# Tuning a minibinder against a bacterial toxin

The starting design is a helical minibinder of 63 residues, modelled against a bacterial toxin, or possibly one domain of it. All structures and binding outcomes here are calculated, not measured.

Target sequence: MRVVKETFGFDWDEGNREKPRSHGLTPEETEEAFFDENKVAFADWKHSAKEQRITLLGKTKKGRLLNITYMIRAKKIRIITARPINRKEVALYEKAA

Starting binder: SAAEERSLRIYQIFLDAILVAGYSEEQVARILGYSWEEVKGNPRKYREVKRMIREAKRLYKAR

Structure prediction before any mutation:
């Protein structure tokens, strides 16, 4: 009998699936940035105290650098926004690398 | 399995998030999919919350 265990993963639905596509990104490519060994993460405390988001600077398999804002709940990562990195953010990413 | 390996890698992303954000025990419970009421009423779930915070702290010290 196989032991079924809860898995950690990503949470995609109709509300967030299309956001990466405005920048030519599939959900799968967007997820790749989370597995970049050189990724940089920092907390975003601009929201109310009950909702905290994290910003990730990470690279896809093709080498595309992304800025991703996400939150986590119930063992899932929910991507809020995803876009290409800007010049000021490149310095942050390279300093951590 | 490949799915289990991916899940474990995502778990480590969660540990990094706890370290970066400084989440409270109640917030970590929500990350694990529990309400705080469930955790308070279940010592095993509370130990799971505390273990995850300890794991995140170990990740910080390994730097």
């Amino acid at each position: 009998m196989r032991v079924v265990k809860e898995t950690f993963g990503f949470d995609w639905d109709e509300g967030n699936r299309e956001k990466p596509r405005s920048h030519g990104l599939t959900p799968e490519e967007t997820e790749e940035a989370f597995f970049d060994e050189n990724k940089v993460a920092f907390a975003d405390w601009k929201h109310s105290a009950k909702e905290q988001r994290i910003t990730l600077l990470g690279k896809t398999k093709k080498g595309r650098l992304l800025n991703i804002t996400y939150m986590i709940r119930a063992k899932k990562i929910r991507i809020i926004t995803a876009r290409p990195i800007n010049r000021k953010e490149v310095a942050l990413y390279e300093k951590a690398a | 399995s490949a799915a289990e390996e991916r899940s474990l890698r995502i778990y480590q992303i969660f540990l990094d998030a706890i370290l970066v954000a400084g989440y409270s025990e109640e917030q970590v419970a929500r990350i694990l999919g529990y309400s705080w009421e469930e955790v308070k009423g279940n010592p095993r779930k509370y130990r799971e919350v505390k273990r995850m915070i300890r794991e995140a702290k170990r990740l910080y010290k390994a730097r």

The binder's first helix supplies most of the interface. Its Ile10, Ile13 and Phe14 cover a hydrophobic patch that includes target Phe8, Phe10, Phe35 and Ile77, while its Arg6 forms a salt bridge with target Glu31. In the second helix, binder Arg30 and Ile31 make backbone hydrogen bonds to the target loop at Ala74 and Lys75.

Every mutation is in the binder. Each mutant is built from and compared with the template, the best design up to that point.

## Mutant 1

What do Y11A in the first helix and L32A in the second do together?

Result: Predicted binding is much weaker. Binder Ala11 still meets target Phe8, but with a methyl group in place of a ring, and position 32 loses its faint contact with target Ala74. Reduced hydrophobic surface is a plausible cause, at either site.

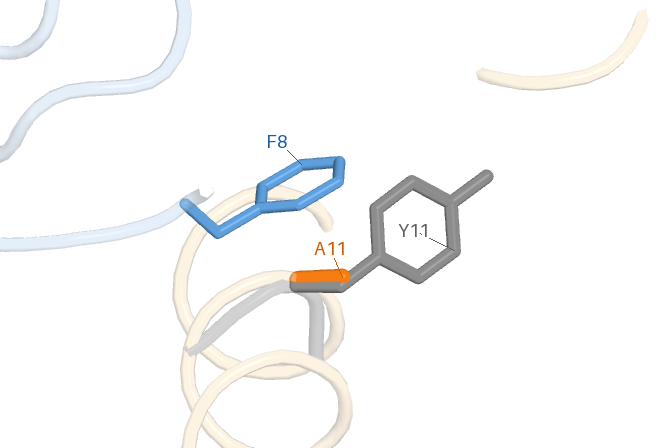
Y11A beside target Phe8, with the old side chain in gray, the new one in orange and the target in blue. Only one of the repeated predictions is pictured each time, with dashes for its possible hydrogen bonds; some don't hold up in repeat predictions, and the text doesn't count them.

## Mutant 2

How does the binder respond to A3E and Y11R?

Result: Predicted binding is stronger, and this becomes the template. Binder Glu3 makes no lasting target contact. Arg11 takes over the tyrosine's contact with target Phe8, a ring that suits arginine's long chain and flat, charged tip. Binder Met52 now also reaches Phe8, and Tyr23 reaches target Ile72. The credit cannot be divided between the mutations.

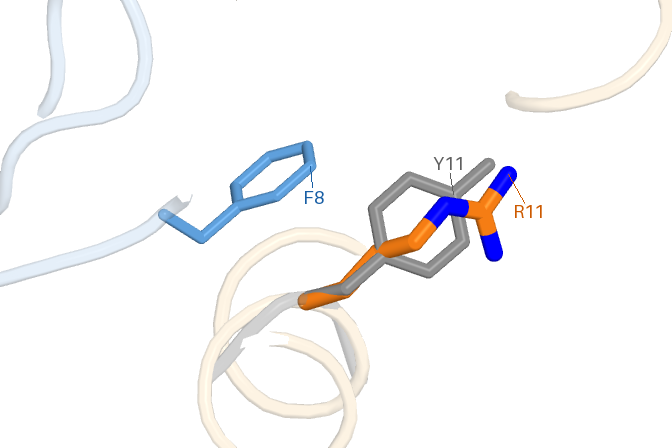
Y11R next to target Phe8.

## Mutant 3

What happens with L32F in the second helix?

Result: The mutant is predicted to bind more weakly. Binder Phe32 rests on target Phe8, which the leucine only grazed. However, binder Met52 loses Phe8, Ile13 loses target Ile77, and Tyr23 loses target Ile72. The bulkier ring may displace its neighbors.

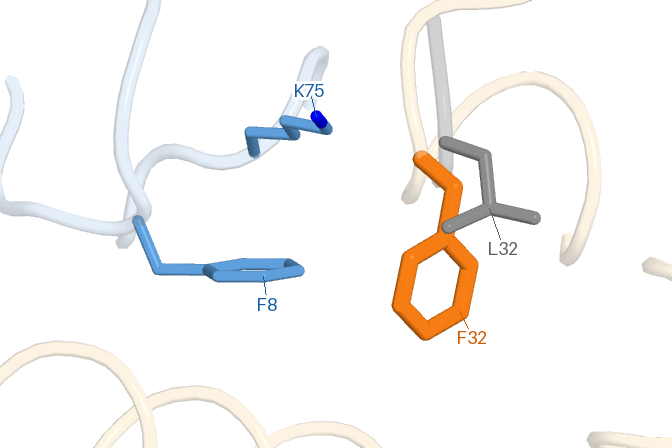
L32F with target Phe8 and Lys75.

## Mutant 4

How does A21L, late in the first helix, fare?

Result: Modelled binding weakens. Binder Leu21 adds target Trp45 and Ile54 to the alanine's contact with Gln52. Meanwhile, binder Val20 loses target Ala41, and Tyr23 loses both target Ile72 and its hydrogen bond to the Gln52 backbone. Extra bulk here seems to disturb the surrounding fit.

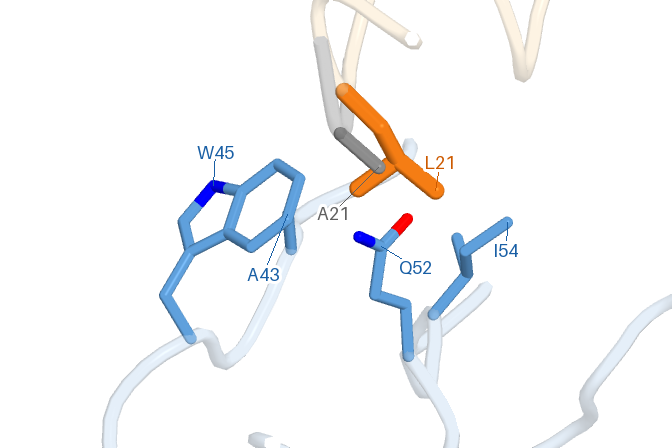
A21L among target Ala43, Trp45, Gln52 and Ile54.

## Mutant 5

What follows from F14I, midway along the first helix?

Result: Predicted binding strengthens, so F14I joins the template. Binder Ile14 keeps target Phe8, Ile72 and Ile77 but gives up Lys75 and Lys76. Binder Ala21 gains target Ile54, while Ile13, Val20 and Tyr23 each shed a contact. A compact branched chain may fit this hydrophobic spot better than a ring.

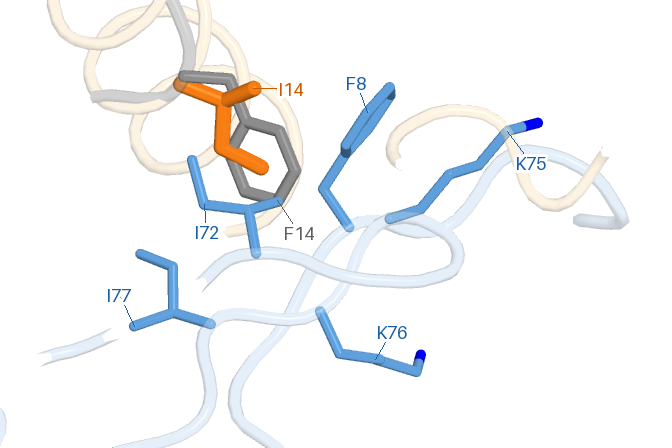
F14I with target Phe8, Ile72, Lys75, Lys76 and Ile77.

## Mutant 6

What comes of combining R9Y and L32F?

Result: Computed binding is far weaker. Binder Tyr9 retains target Phe35 and adds a hydrogen bond to Lys39, while Phe32 settles against target Phe8 and Lys75. Yet binder Arg30 loses its backbone bond to target Ala74, Ile13 loses Phe35, and Ile14 loses Ile77. L32F was unfavorable alone on an earlier template, so R9Y's share is uncertain.

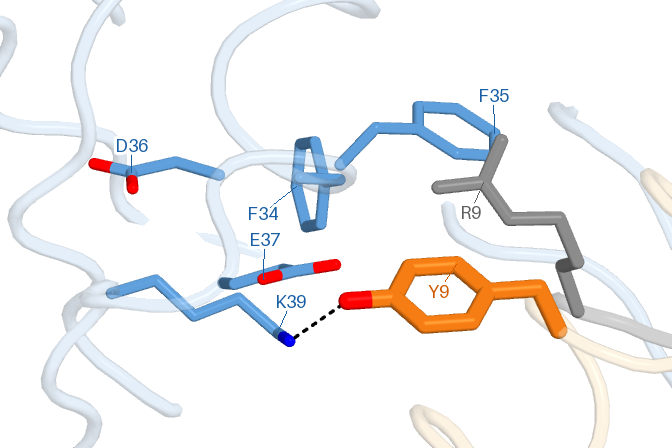
R9Y near target Phe34, Phe35, Asp36, Glu37 and Lys39.

## Mutant 7

How do R11Y and the loop mutation Y23P affect the design?

Result: Weaker binding is predicted. Binder position 11 stays on target Phe8. Pro23 gives up the tyrosine's contacts with target Gln52 and Ile54, including the hydrogen bond. Proline also restricts the backbone, but the return to Tyr11 could contribute too.

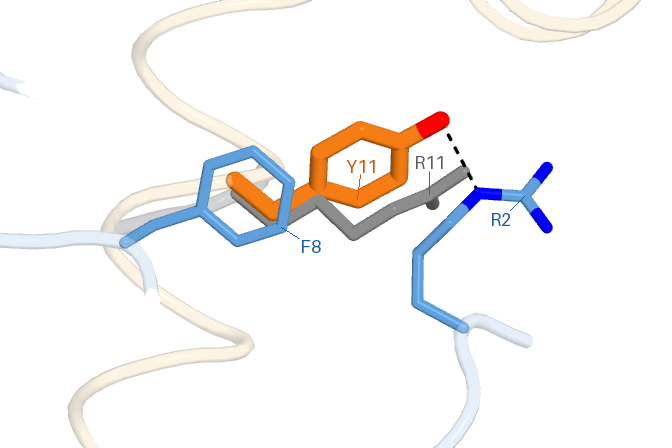
R11Y with target Arg2 and Phe8.

## Mutant 8

What is the effect of R6T with I10Y, a helical turn apart?

Result: Predicted binding drops sharply. Binder Thr6 loses the salt bridge to target Glu31 and the contact with Phe35. Tyr10 stays in the hydrophobic patch but misses target Ile77, and binder Ser7 loses its hydrogen bond to the Phe8 backbone. Both the missing charge and the larger ring could matter.

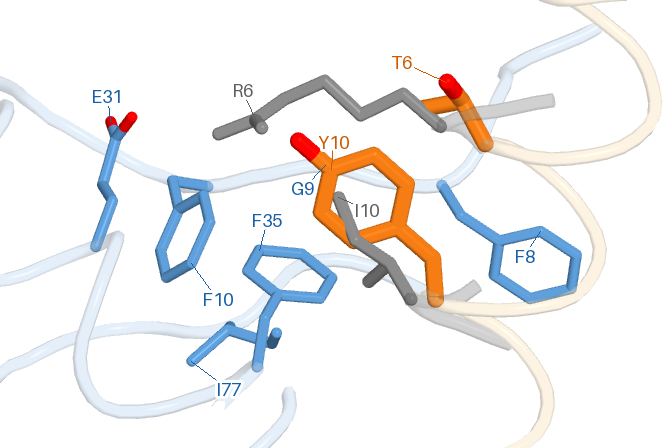
I10Y and R6T with target Phe8, Gly9, Phe10, Glu31, Phe35 and Ile77.

## Mutant 9

What about R30K in the second helix and E48N in the fourth?

Result: The model gives much weaker binding. Binder Lys30 preserves the backbone bond to target Ala74, and position 48 has no persistent target contact before or after. The contacts do not explain this outcome.

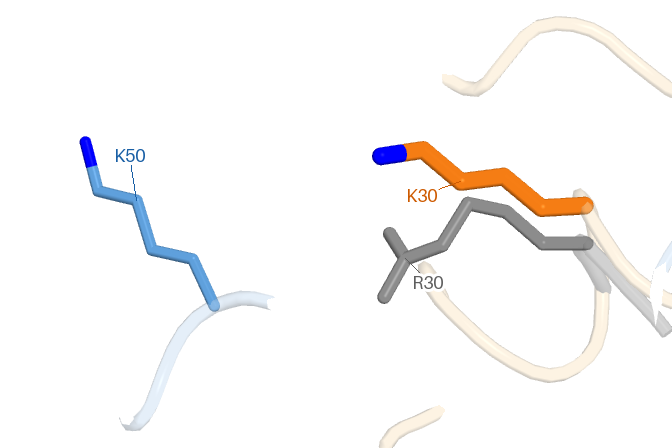
R30K beside target Lys50.

## Mutant 10

What happens when I10V is paired with A21I?

Result: Binding is expected to be weaker. Binder Val10, one carbon smaller, no longer reaches target Phe35. Ile21 adds target Ala43 to its Ile54 contact, but binder Val20 loses target Phe42 and Tyr23 loses its hydrogen bond. That disturbance resembles A21L, although the smaller Val10 may also cost something.

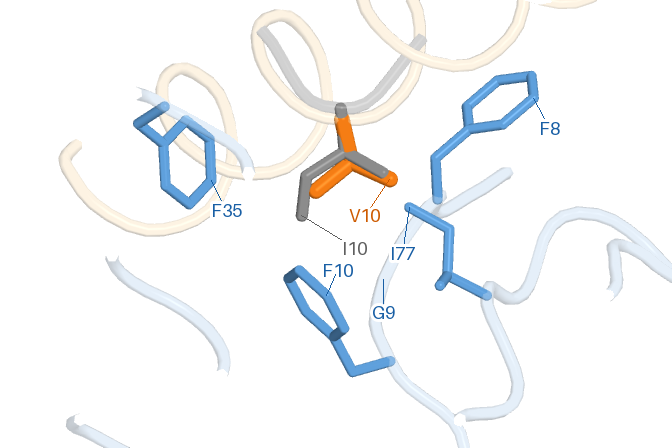
I10V with target Phe8, Gly9, Phe10, Phe35 and Ile77.

## Mutant 11

How do L32M and G33D, where the second helix ends, work out?

Result: Predicted binding falls. Binder Met32 only brushes target Lys75. Asp33 meets target Ala74 more fully than glycine did, but binder Ile31 loses its backbone bond to that residue. Glycine may allow a turn that keeps the backbones aligned, though neither mutation is tested alone.

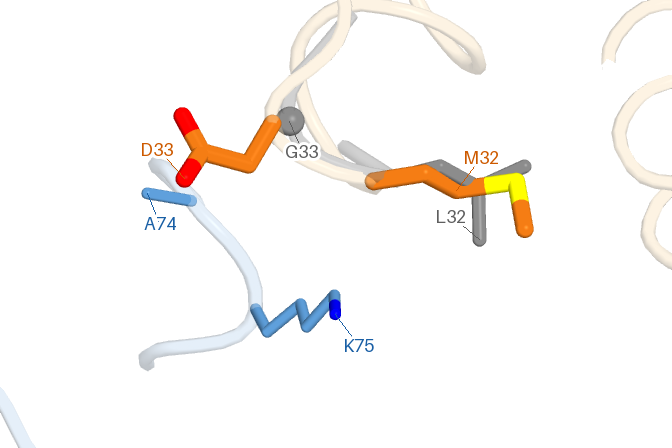
G33D and L32M beside target Ala74 and Lys75.

## Mutant 12

What do R11A and G33N do as a pair?

Result: This mutant's modelled binding is much weaker. Binder Ala11 still touches target Phe8, and Asn33 lies against target Ala74. No contact disappears, so the cause is unclear. Less coverage of Phe8 and the loss of glycine's flexibility are both candidates.

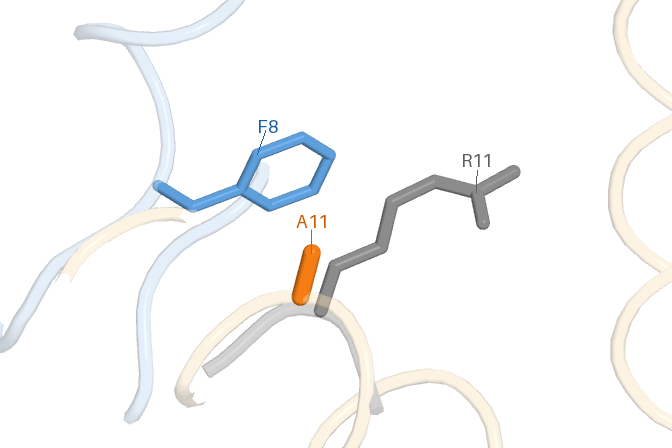
R11A next to target Phe8.

## Mutant 13

What does V20I in the first helix do?

Result: Predicted binding is essentially unchanged, and the template keeps valine. Binder Ile20 meets the same target strand residues, Ala41 and Phe42. The extra carbon appears to be tolerated without finding a new partner.

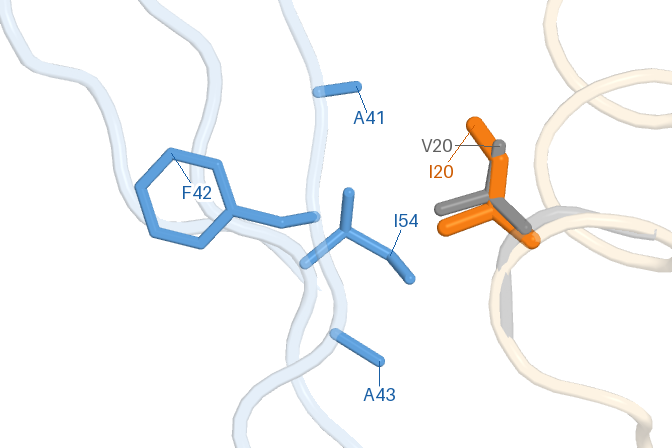
V20I with target Ala41, Phe42, Ala43 and Ile54.

## Mutant 14

What is the outcome of R11Q alone?

Result: Computed binding is weaker. Binder Gln11 still contacts target Phe8, and other contacts hold. This isolates a preference for arginine over glutamine, perhaps because arginine is longer or because its positive charge interacts favorably with an aromatic ring.

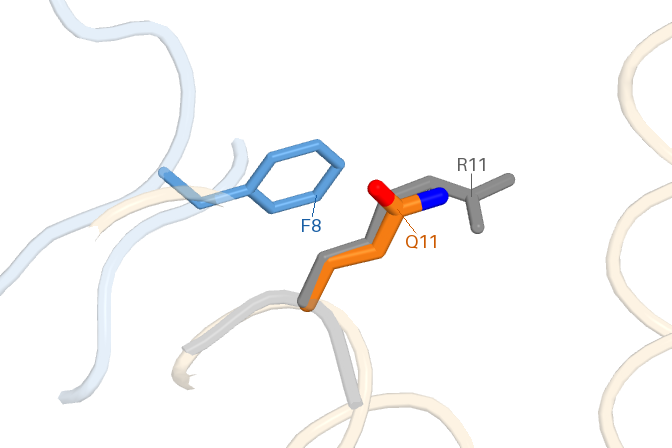
R11Q beside target Phe8.

## Mutant 15

How does the design handle R6L together with I10Q?

Result: Predicted binding is far weaker. The mutant cannot be placed reliably on the target, so its contacts are unknown. Leucine cannot reproduce binder Arg6's salt bridge to target Glu31, and glutamine puts a polar amide where Ile10 met hydrophobic residues. Either could be responsible.

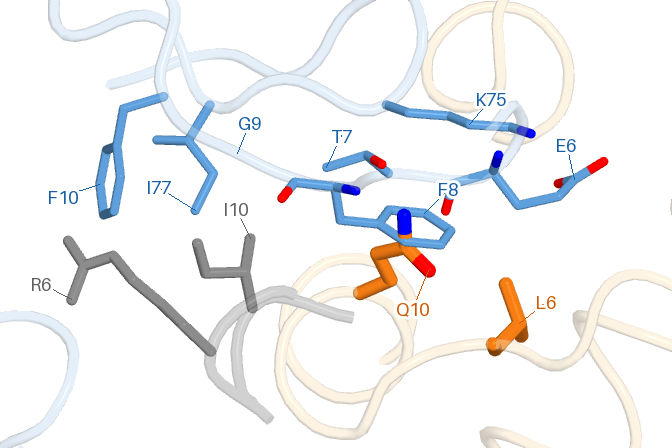
I10Q and R6L laid onto the template's pose, with target Glu6, Thr7, Phe8, Gly9, Phe10, Lys75 and Ile77.

## Mutant 16

What follows from Q27S in the second helix?

Result: Modelled binding stays about level, and the template stands. Binder Gln27 only skims target Gln52, and serine drops that contact. This peripheral side chain seems to contribute little.

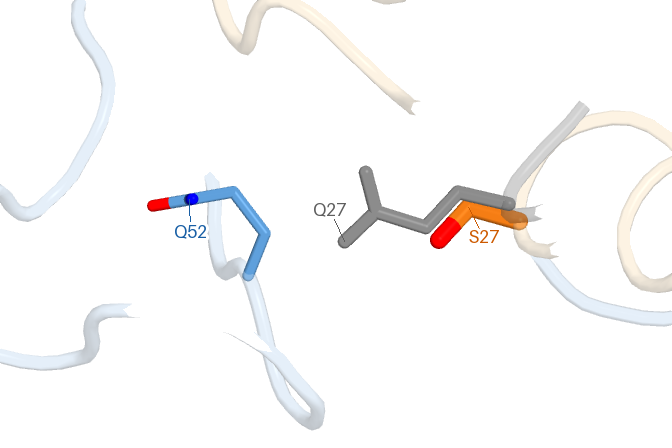
Q27S near target Gln52.

## Mutant 17

What is the effect of A2L with Y23M?

Result: Stronger binding is predicted, and both mutations enter the template. Binder position 2 stays clear of the target. Met23 keeps target Gln52 but surrenders the tyrosine's hydrogen bond and Ile54 contact. Binder Ala17 replaces Ala21 against Ile54, and Arg30 gains target Lys50. Flexible methionine may let this edge resettle, though a contribution from Leu2 cannot be excluded.

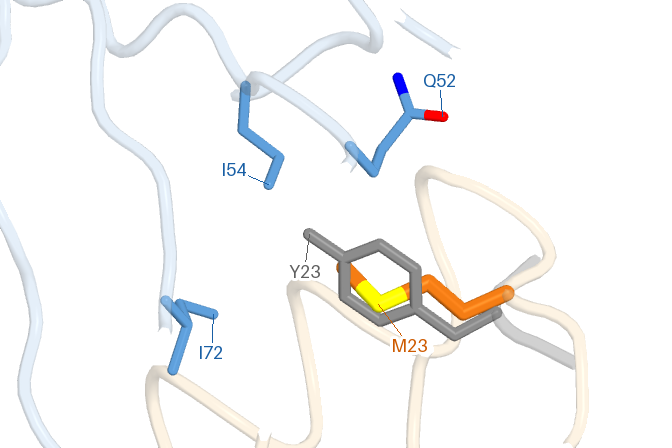
Y23M with target Gln52, Ile54 and Ile72.

## Mutant 18

How do E4Y and R30L fare together?

Result: Predicted binding weakens greatly, and no trustworthy bound arrangement emerges. In the template, binder Glu4 grazes target Lys5, while Arg30 lies along target Lys50 and hydrogen-bonds to its backbone. Leucine lacks arginine's reach and polar tip, which may matter, but the effect of E4Y cannot be separated.

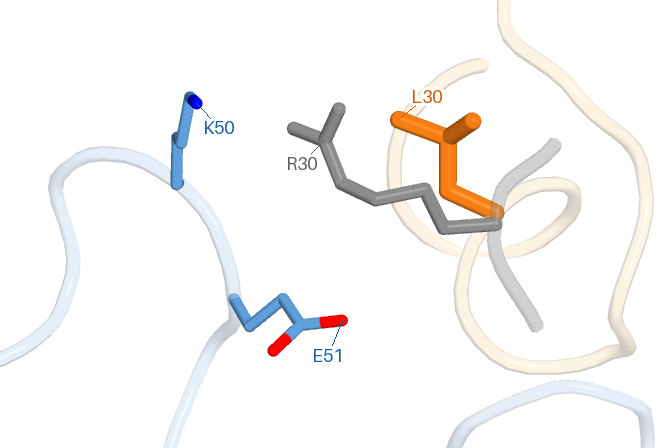
R30L laid onto the template's pose, with target Lys50 and Glu51.

## What this target wants

The best design overall is mutant 17, carrying A2L, A3E, Y11R, F14I and Y23M. Its predicted binding is much stronger than the starting design's, and its interface is modelled with confidence.

Final binder: SLEEERSLRIRQIILDAILVAGMSEEQVARILGYSWEEVKGNPRKYREVKRMIREAKRLYKAR

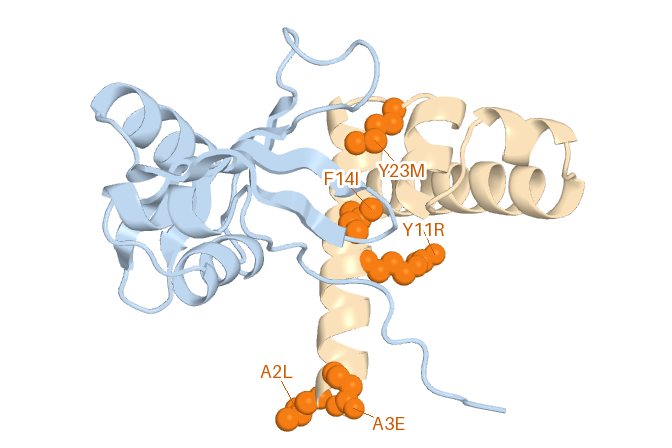
The final complex, with the target pale blue, the binder pale orange and side chains that differ from the start as orange spheres.

The predictions favor branched hydrophobic side chains at the center: binder Ile10, Ile13 and Ile14 over target Phe8, Phe10, Phe34, Phe35, Ile72 and Ile77. Of these, only Ile14 is supported by a single mutation. Arginines border this patch, with binder Arg6 pairing with target Glu31, Arg9 resting on Phe35 and Arg11 on Phe8.

Backbone hydrogen bonds also carry the interface, from binder Ser7 to target Phe8 and from binder Arg30 and Ile31 to the Ala74–Lys75 loop. Toward target Phe42, Gln52 and Ile54, the predictions favor modest nonpolar residues: valine or isoleucine at binder position 20, alanine at 21 and, with less certainty, methionine at 23.

They argue against leucine at 21, phenylalanine at 32 and glutamine at 11. Replacing binder Arg6, Ile10, Arg30 or Gly33 also looks risky, though that evidence comes only from paired mutations. Added contacts at a mutated site are a poor guide on their own, since they often come with losses nearby.